# Editing an antibody against a bacterial DUF86 protein

An arginine on one of the target's helices stands out at this site, in a patch otherwise rich in glutamates. The target is a bacterial DUF86 domain-containing protein, and the binder is an antibody Fv. All structures and binding effects here come from computer modelling, with nothing measured.

Target: MTRAVPLLLGELLEATDLIAQYTAELNFDDFAANIEKQDAVVRRLAVIGEAVKGLPEPFRAQYPEVPWRSIAGARDILVHEYFRVDLELAWEMVQTELPELARQVRRIMTAEGLASGGAL

Starting binder: VH: EVQLQESGPSLVKPSQTLSLTCSVTGDSLNSRDASWIRKFPGNKLEYMGYINLFGIPIYHPSLKSRISITRDTSKNQYYLQLNSVTTEDTATYYCARNQTAYWGQGTSVTVSS VL: DIVLTQSPATLSVTPGDSVSLSCRASQSVSFYLHWYQQKSHESPRLLIKYAKSLASGIPSRFSGSGSGTDFTLSINSVETEDFGMYFCQQSYEDPDTFGGGTKLEIK

The two are predicted to dock like this:
Amino acid sequence: MTRAVPLLLGELLEATDLIAQYTAELNFDDFAANIEKQDAVVRRLAVIGEAVKGLPEPFRAQYPEVPWRSIAGARDILVHEYFRVDLELAWEMVQTELPELARQVRRIMTAEGLASGGAL
Amino acid sequence: EVQLQESGPSLVKPSQTLSLTCSVTGDSLNSRDASWIRKFPGNKLEYMGYINLFGIPIYHPSLKSRISITRDTSKNQYYLQLNSVTTEDTATYYCARNQTAYWGQGTSVTVSS
Amino acid sequence: DIVLTQSPATLSVTPGDSVSLSCRASQSVSFYLHWYQQKSHESPRLLIKYAKSLASGIPSRFSGSGSGTDFTLSINSVETEDFGMYFCQQSYEDPDTFGGGTKLEIK
């Protein structure tokens, strides 16, 4: 019951996979010049934030090594700041934190006996 | 442009703590993460762990009991401590930024036998 | 841990030849496979990320292909500066792991 932990974890993986694909051939200057890619990344960050917020607090507490609160809050910083500053934070998230989030979610799915992206 | 430089002792005795510093200079991508990777004799690479942009370290499970990764973002420096070293810890140690997109030059560390 | 097996261990070629280097994963890593070059006395340099995407500043003679368990790095018309070691890395599952490398050397 509750809900929807496997679905939320799946949404996290899908969003991180999409962001990796959207930006795979870009450097920062390419990203900064491409509003379509920026919008796509920001939209997927919002999906990630909502999925994290949907995870039960006891579940998140089992995995304190994941920065759940920081990941969920990153979208809010991006929405409320001048775009140039937000672009650099968004790029850091794309290049470092989101790939790590994906690895942690896959590890969690294995530990919980749930299907991962490759083992669905 | 962005440059990473590892520094620390080149020789450490068994059972001591290996302490290394990664200094970042030049234009950067404003990345605050740093990874530590080591290359053993024989060209085997091992990802040791990293500190994320929020300051949270994530370690390779086999090293978790004796590794510490920390940072001082005001100095743009990142630190590796590896406790209780043995000769099997002899390696070239690299720091890297933006995950493993930008690597330092590496520093050779021998644990004396 | 996911084991990455690179083959061949050594590849001897003449400048101008085109080559392919193989990386096989012990289980699927989807597209989370990256390629690095390390020349003698230098640090590794990222060539290809996410199986196929050329990293910034890398010549177009390098390309990557594959997904899942089987990956290939191709070098079209090898140049003298291309000799050295090539490593694959997976970032699909912790811990990140590297292949044992392929040495590209002059014939």
């Amino acid at each position: 019951m509750t809900r929807a932990v496997p679905l939320l974890l799946g949404e996290l993986l899908e969003a991180t996979d999409l962001i990796a694909q959207y930006t795979a051939e870009l450097n920062f200057d390419d990203f900064a010049a491409n509003i379509e890619k920026q919008d796509a990344v920001v939209r997927r960050l919002a999906v990630i934030g909502e999925a994290v917020k949907g995870l039960p607090e006891p579940f998140r507490a089992q995995y304190p090594e994941v920065p759940w609160r920081s990941i969920a809050g990153a979208r809010d910083i991006l929405v409320h700041e001048y775009f140039r500053v937000d672009l650099e934070l968004a790029w850091e998230m794309v290049q470092t934190e989101l790939p790590e989030l994906a690895r942690q979610v896959r590890r969690i799915m294995t530990a919980e006996g749930l299907a991962s992206g490759g083992a669905l | 442009e962005v440059q990473l430089q590892e520094s620390g002792p080149s020789l450490v005795k068994p059972s001591q703590t290996l302490s290394l510093t990664c200094s970042v200079t030049g234009d950067s991508l404003n990345s605050r993460d740093a990874s530590w990777i080591r290359k053993f004799p024989g060209n085997k690479l091992e990802y040791m762990g990293y500190i994320n942009l929020f300051g949270i370290p994530i370690y390779h499970p086999s090293l978790k009991s004796r590794i510490s990764i920390t940072r001082d973002t005001s100095k743009n420096q990142y630190y590796l401590q590896l406790n209780s070293v043995t000769t099997e810890d002899t390696a070239t140690y690299y720091c890297a930024r933006n995950q493993t997109a930008y690597w330092g030059q590496g520093t050779s560390v021998t644990v004396s036998s | 841990d996911i084991v990455l097996t690179q083959s061949p261990a050594t590849l001897s070629v003449t400048p101008g030849d085109s080559v392919s280097l193989s990386c096989r994963a012990s289980q699927s890593v989807s597209f989370y496979l990256h390629w690095y070059q390390q020349k003698s006395h230098e640090s590794p340099r990222l060539l290809i990320k996410y199986a196929k995407s050329l990293a910034s500043g890398i010549p177009s003679r390098f390309s990557g292909s594959g997904s899942g368990t089987d990956f290939t790095l191709s070098i079209n018309s090898v140049e003298t500066e291309d000799f050295g070691m090539y490593f694959c890395q997976q970032s699909y599952e912790d811990p990140d792991t590297f292949g044992g490398g392929t040495k590209l050397e002059i014939k």

Binder residues carry H: for the heavy chain or L: for the light chain, and target residues have no prefix. Numbering is sequential along each chain and follows no antibody scheme. That arginine is Arg103, initially paired with L:Asp94 and L:Asp96. The starting design is the first running best.

## H:Ile56→Val and L:Tyr50→Ile

Does this variant show enhanced affinity over the running best?

Result: No, predicted affinity is greatly diminished. In CDR-H2, H:Ile56 rests against Pro67, which the shorter valine does not hold. In CDR-L2, L:Tyr50 covers Ala20 and Ala24, while isoleucine reaches only Ala24. L:Phe31 also loses Ala20. Reduced nonpolar coverage is a plausible cause, and neither edit is kept.

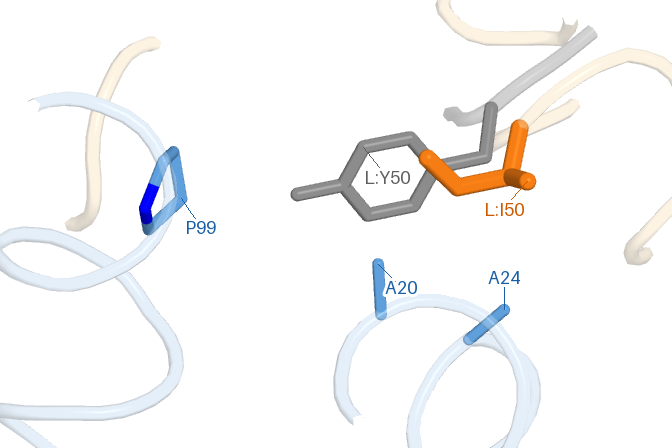
L:Tyr50→Ile near Ala20, Ala24 and Pro99, with the old side chain gray, the new one orange and target residues blue. In every panel, a dashed line is a polar contact in that particular model; the discussion ignores those that don't recur across predictions.

## H:Leu53→Ile and L:Ser53→Asp

What is this pair likely to do to binding?

Result: Likely diminish it, so both are dropped. Isoleucine preserves the CDR-H2 leucine's contacts with Glu92, Met93 and Glu97. In CDR-L2, serine lies against Ala24 and Glu25, and aspartate puts a negative charge beside that glutamate. Repulsion may contribute, although L:Lys52 gains a salt bridge to Glu25 and other contacts shift too.

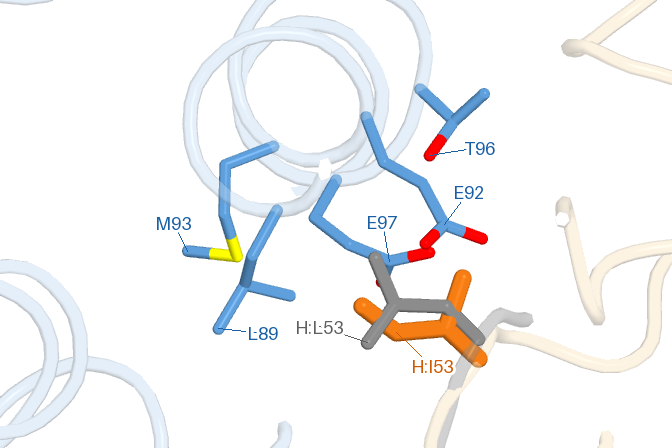
H:Leu53→Ile with Glu92, Met93 and Glu97.

## H:Asn52→Lys and L:Ser53→Ala

How do these edits affect affinity for the target?

Result: Predicted affinity increases, making this the running best. In CDR-H2, asparagine's hydrogen bond to Glu97 becomes a lysine salt bridge, and the longer chain also touches Glu100. Alanine keeps serine's contacts with Ala24 and Glu25. H:Tyr50 gains hydrogen bonds to Glu100 and Arg103, while H:Gln99 loses its bond to the Thr96 backbone. A positive charge suits this acidic patch, but the gain belongs to the pair.

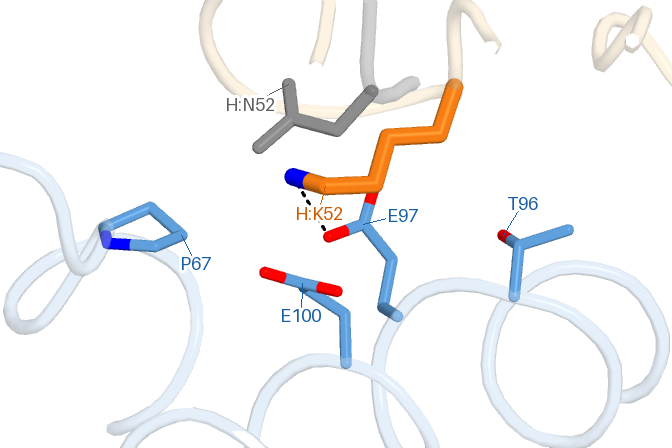
H:Asn52→Lys beside Glu97 and Glu100.

## L:Phe31→Ile and L:Asp96→Gln

Good idea or bad idea for binding?

Result: Neither, really. Modelled binding holds steady, and the running best stays. The CDR-L1 phenylalanine spans Asp17, Ala20 and Gln21, whereas isoleucine only grazes Gln21. In CDR-L3, glutamine lies against Arg103 without aspartate's salt bridge. These losses do not explain the level outcome.

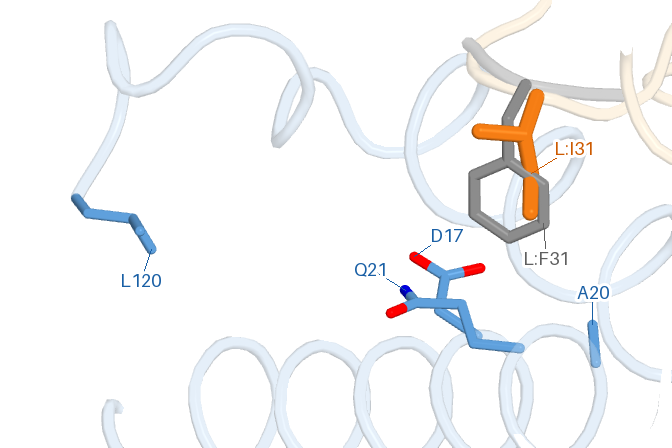
L:Phe31→Ile with Asp17, Ala20 and Gln21.

## L:Tyr32→Gln

Does this single edit enhance affinity?

Result: No, predicted affinity falls sharply, and the edit is discarded. This CDR-L1 tyrosine hydrogen-bonds to Asp17. Glutamine can also donate a hydrogen bond, but it is shorter and more flexible, so reach and rigidity may matter. The variant cannot be placed reliably, leaving its contacts unknown.

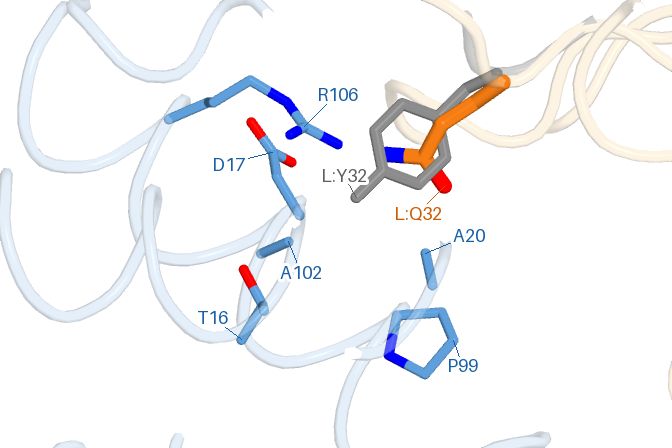
L:Tyr32→Gln overlaid on the earlier design's pose, near Asp17, Ala20 and Arg106.

## L:Tyr92→Asp

What is this edit likely to do to binding?

Result: Likely weaken it greatly, so tyrosine stays. This CDR-L3 residue lies against Arg106 and hydrogen-bonds to it through its own backbone. Aspartate offers a complementary charge but gives up the broad ring, which may be what the arginine needs. No trustworthy pose emerges to check this.

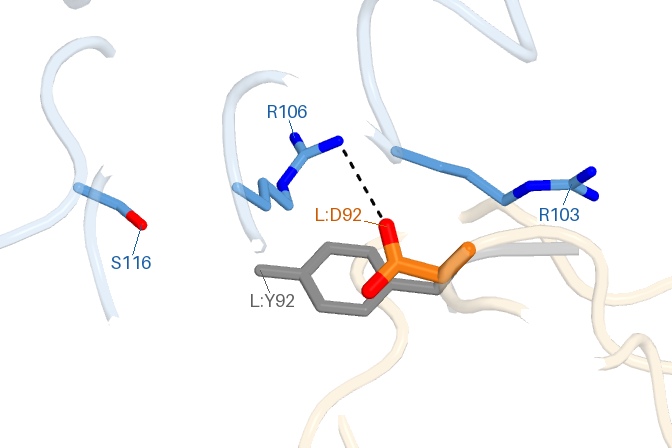
L:Tyr92→Asp near Arg103 and Arg106.

## L:Phe31→Ile

What effect does this edit have on its own?

Result: Computed affinity decreases steeply, and it is not kept. The ring over Asp17, Ala20 and Gln21 is gone, and the binding pose becomes uncertain. Since the same edit was tolerated alongside L:Asp96→Gln, its cost appears to depend on context. Glutamine may have compensated, though the contacts do not show how.

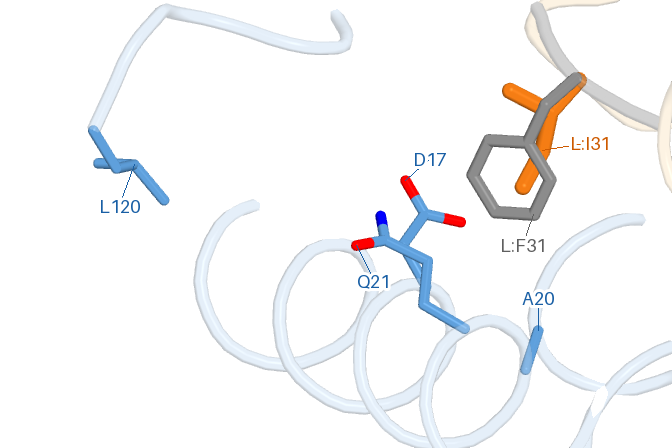
L:Phe31→Ile beside Asp17, Ala20 and Gln21.

## L:Lys49→Ser and L:Asp94→Ser

Is this pair good or bad for binding?

Result: Neither; predicted binding is about the same, and the running best stands. Framework position L:49 trades a hydrogen bond to Gln95 for one to the Ala24 backbone. In CDR-L3, L:Ser94 gives up aspartate's salt bridge to Arg103 and hydrogen bond to Gln104, but removes a negative charge near Glu100. These effects may cancel.

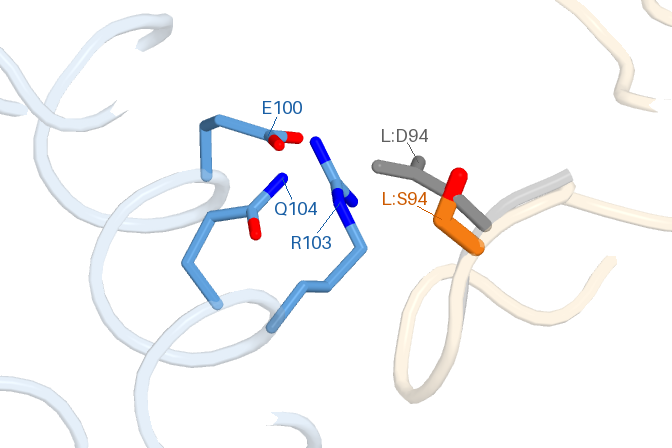
L:Asp94→Ser with Glu100, Arg103 and Gln104.

## H:Leu53→Val and L:Tyr50→Ile

Does this variant improve on the running best's affinity?

Result: No, modelled affinity is diminished, and both edits are dropped. Leucine touches Leu89, Glu92 and Glu97, with a backbone hydrogen bond to Glu97; valine retains only Glu92. L:Ile50 again misses Ala20, and H:Arg32 loses its salt bridge to Glu92. Either smaller side chain could be responsible.

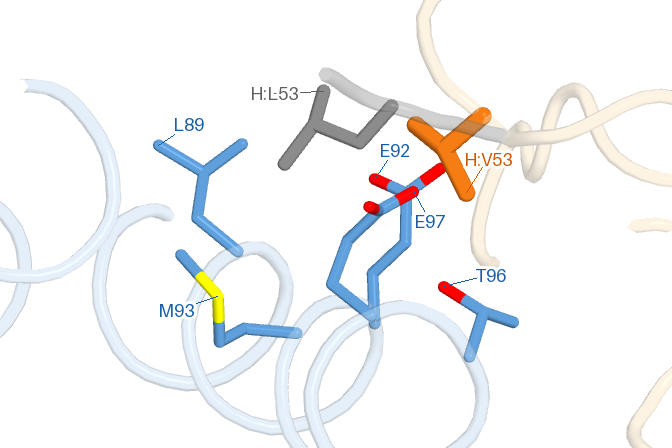
H:Leu53→Val among Leu89, Glu92 and Glu97.

## L:Ser30→Val and L:Phe31→Met

What are these CDR-L1 edits likely to do to binding?

Result: Likely reduce it substantially, so neither is kept. L:30 merely brushes the target's tail, at Ala119 before and Leu120 after. Methionine keeps Asp17 but loses Ala20 and Gln21, suggesting that a flexible chain covers this helix less well than a flat ring. Valine's share is unresolved.

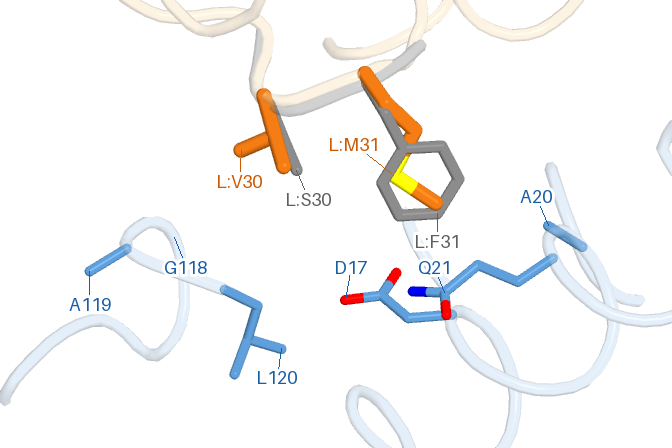
L:Phe31→Met and L:Ser30→Val with Asp17, Ala20, Gln21, Ala119 and Leu120.

## H:Ser31→Gly and L:Ala55→Gln

How does affinity respond to this pair?

Result: Predicted affinity increases, and both edits carry forward. In CDR-H1, glycine only skims Glu92, as serine did. In CDR-L2, alanine had no lasting contact, while glutamine reaches the Ala24 backbone with a hydrogen bond. H:Leu29 also settles against Phe28 and Glu88, and H:Leu53 against Met93. Both the new bond and glycine's flexibility could contribute.

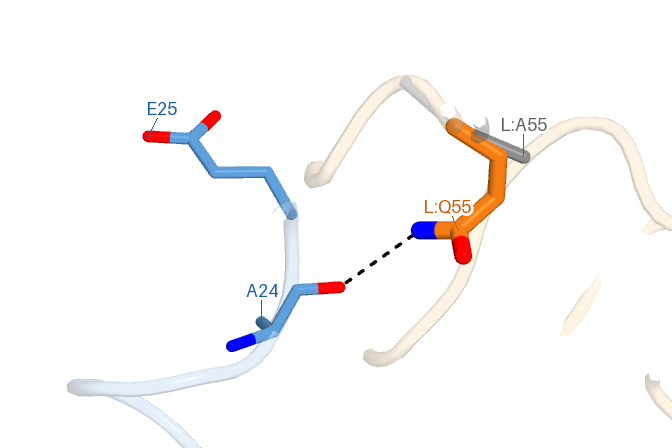
L:Ala55→Gln near Ala24 and Glu25.

## L:Tyr32→Ser and L:Tyr92→Asp

Good idea or bad idea for binding?

Result: Bad idea, by the prediction; binding drops heavily, and the running best stays. The edits remove the rings that meet Asp17 and Arg106, and the variant has no dependable pose. L:Tyr92→Asp was already costly alone, so serine's own effect is unclear.

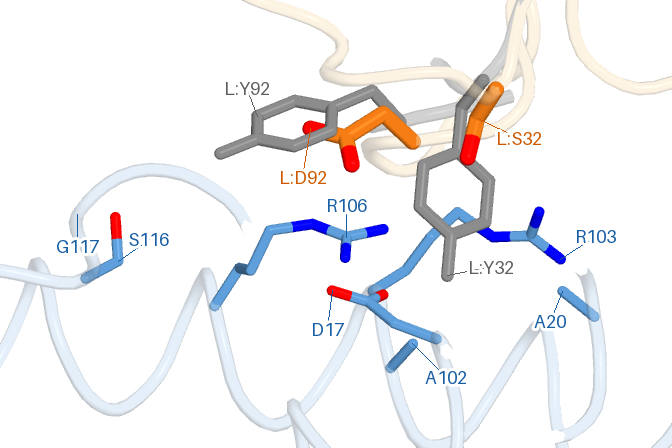
L:Tyr32→Ser and L:Tyr92→Asp overlaid on the earlier design's pose, near Asp17, Arg103 and Arg106.

## L:Tyr32→Gln and L:Lys49→Thr

Does this combination show enhanced affinity?

Result: No, computed affinity is far lower, and it is set aside. The original side chains hydrogen-bond to Asp17 and Gln95, respectively, and their replacements cannot be located with confidence. The earlier result for L:Tyr32→Gln could account for this without any cost from threonine.

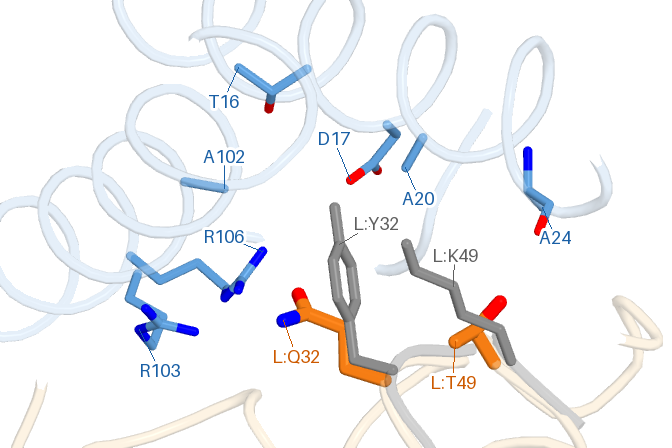
L:Tyr32→Gln and L:Lys49→Thr overlaid on the earlier design's pose, near Asp17, Ala20 and Ala24.

## L:Asp96→Leu

What is this edit likely to do to binding?

Result: Likely enhance it, and this becomes the running best. Leucine replaces the salt bridge to Arg103 with packing against it, and H:Ile56 regains Pro67. Burying a carboxylate costs hydration, and L:Asp94 already supplies Arg103 with a countercharge, so a neutral neighbour may suit it better. That would also fit glutamine's possible compensation earlier.

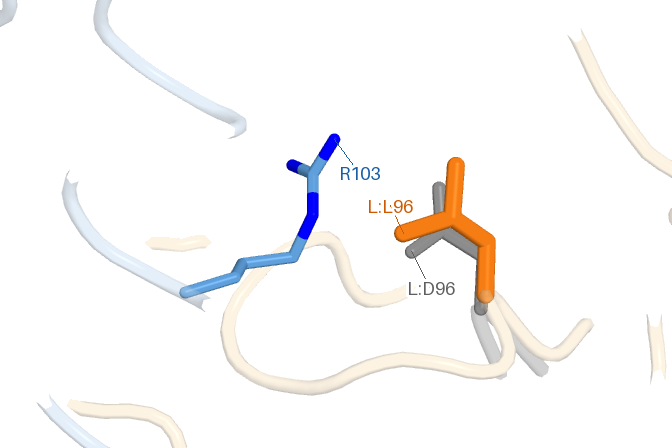
L:Asp96→Leu beside Arg103.

## H:Leu29→Ile and H:Lys52→Asn

What effect do these edits have on affinity?

Result: No discernible effect is predicted, and neither is adopted. In CDR-H1, isoleucine loses leucine's contacts with Phe28 and Glu88. Lysine, by now lying against Glu97 and Glu100 without a salt bridge, gives way to an asparagine that hydrogen-bonds to Glu100. The positive charge therefore seems dispensable in this combination.

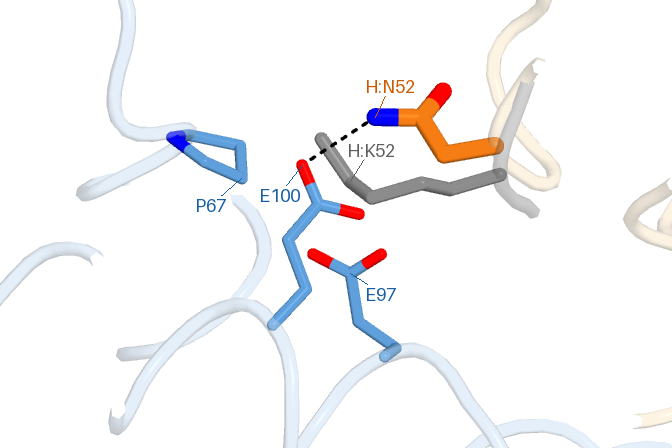
H:Lys52→Asn with Glu97 and Glu100.

## What this target wants

The best design overall carries H:Ser31→Gly, H:Asn52→Lys, L:Ser53→Ala, L:Ala55→Gln and L:Asp96→Leu. It is predicted to bind far better than the start, with a confidently modelled interface.

Final binder: VH: EVQLQESGPSLVKPSQTLSLTCSVTGDSLNGRDASWIRKFPGNKLEYMGYIKLFGIPIYHPSLKSRISITRDTSKNQYYLQLNSVTTEDTATYYCARNQTAYWGQGTSVTVSS VL: DIVLTQSPATLSVTPGDSVSLSCRASQSVSFYLHWYQQKSHESPRLLIKYAKALQSGIPSRFSGSGSGTDFTLSINSVETEDFGMYFCQQSYEDPLTFGGGTKLEIK

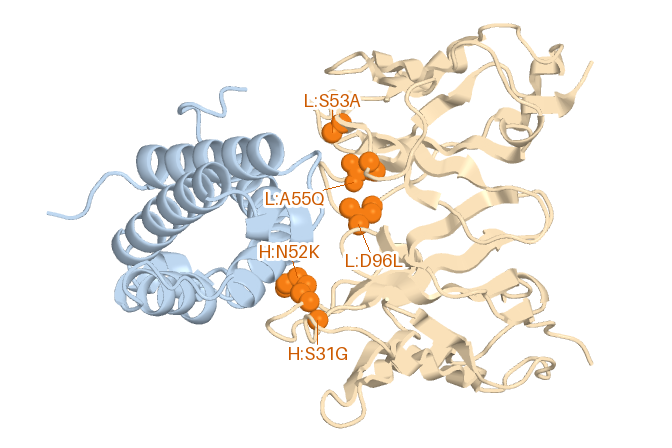
The whole final complex, with the target pale blue, the binder pale orange and side chains that differ from the start as orange spheres.

The predictions favor light-chain aromatics: L:Tyr32 bonding to Asp17, L:Tyr92 against Arg106, and L:Phe31 and L:Tyr50 covering the helix around Ala20. At Arg103, they favor leucine over aspartate at L:96, with L:Asp94 nearby.

From paired edits, they more tentatively favor a small neutral residue at L:53, glutamine at L:55 and glycine at H:31. The heavy chain does well with hydrophobic H:Leu53, H:Phe54 (never varied) and H:Ile56 across Met93, Glu97 and Pro67, plus a hydrogen-bond donor at H:52 facing the glutamates.

They generally disfavor replacing the light-chain rings, shortening the CDR-H2 hydrophobic side chains or placing an acid beside Glu25.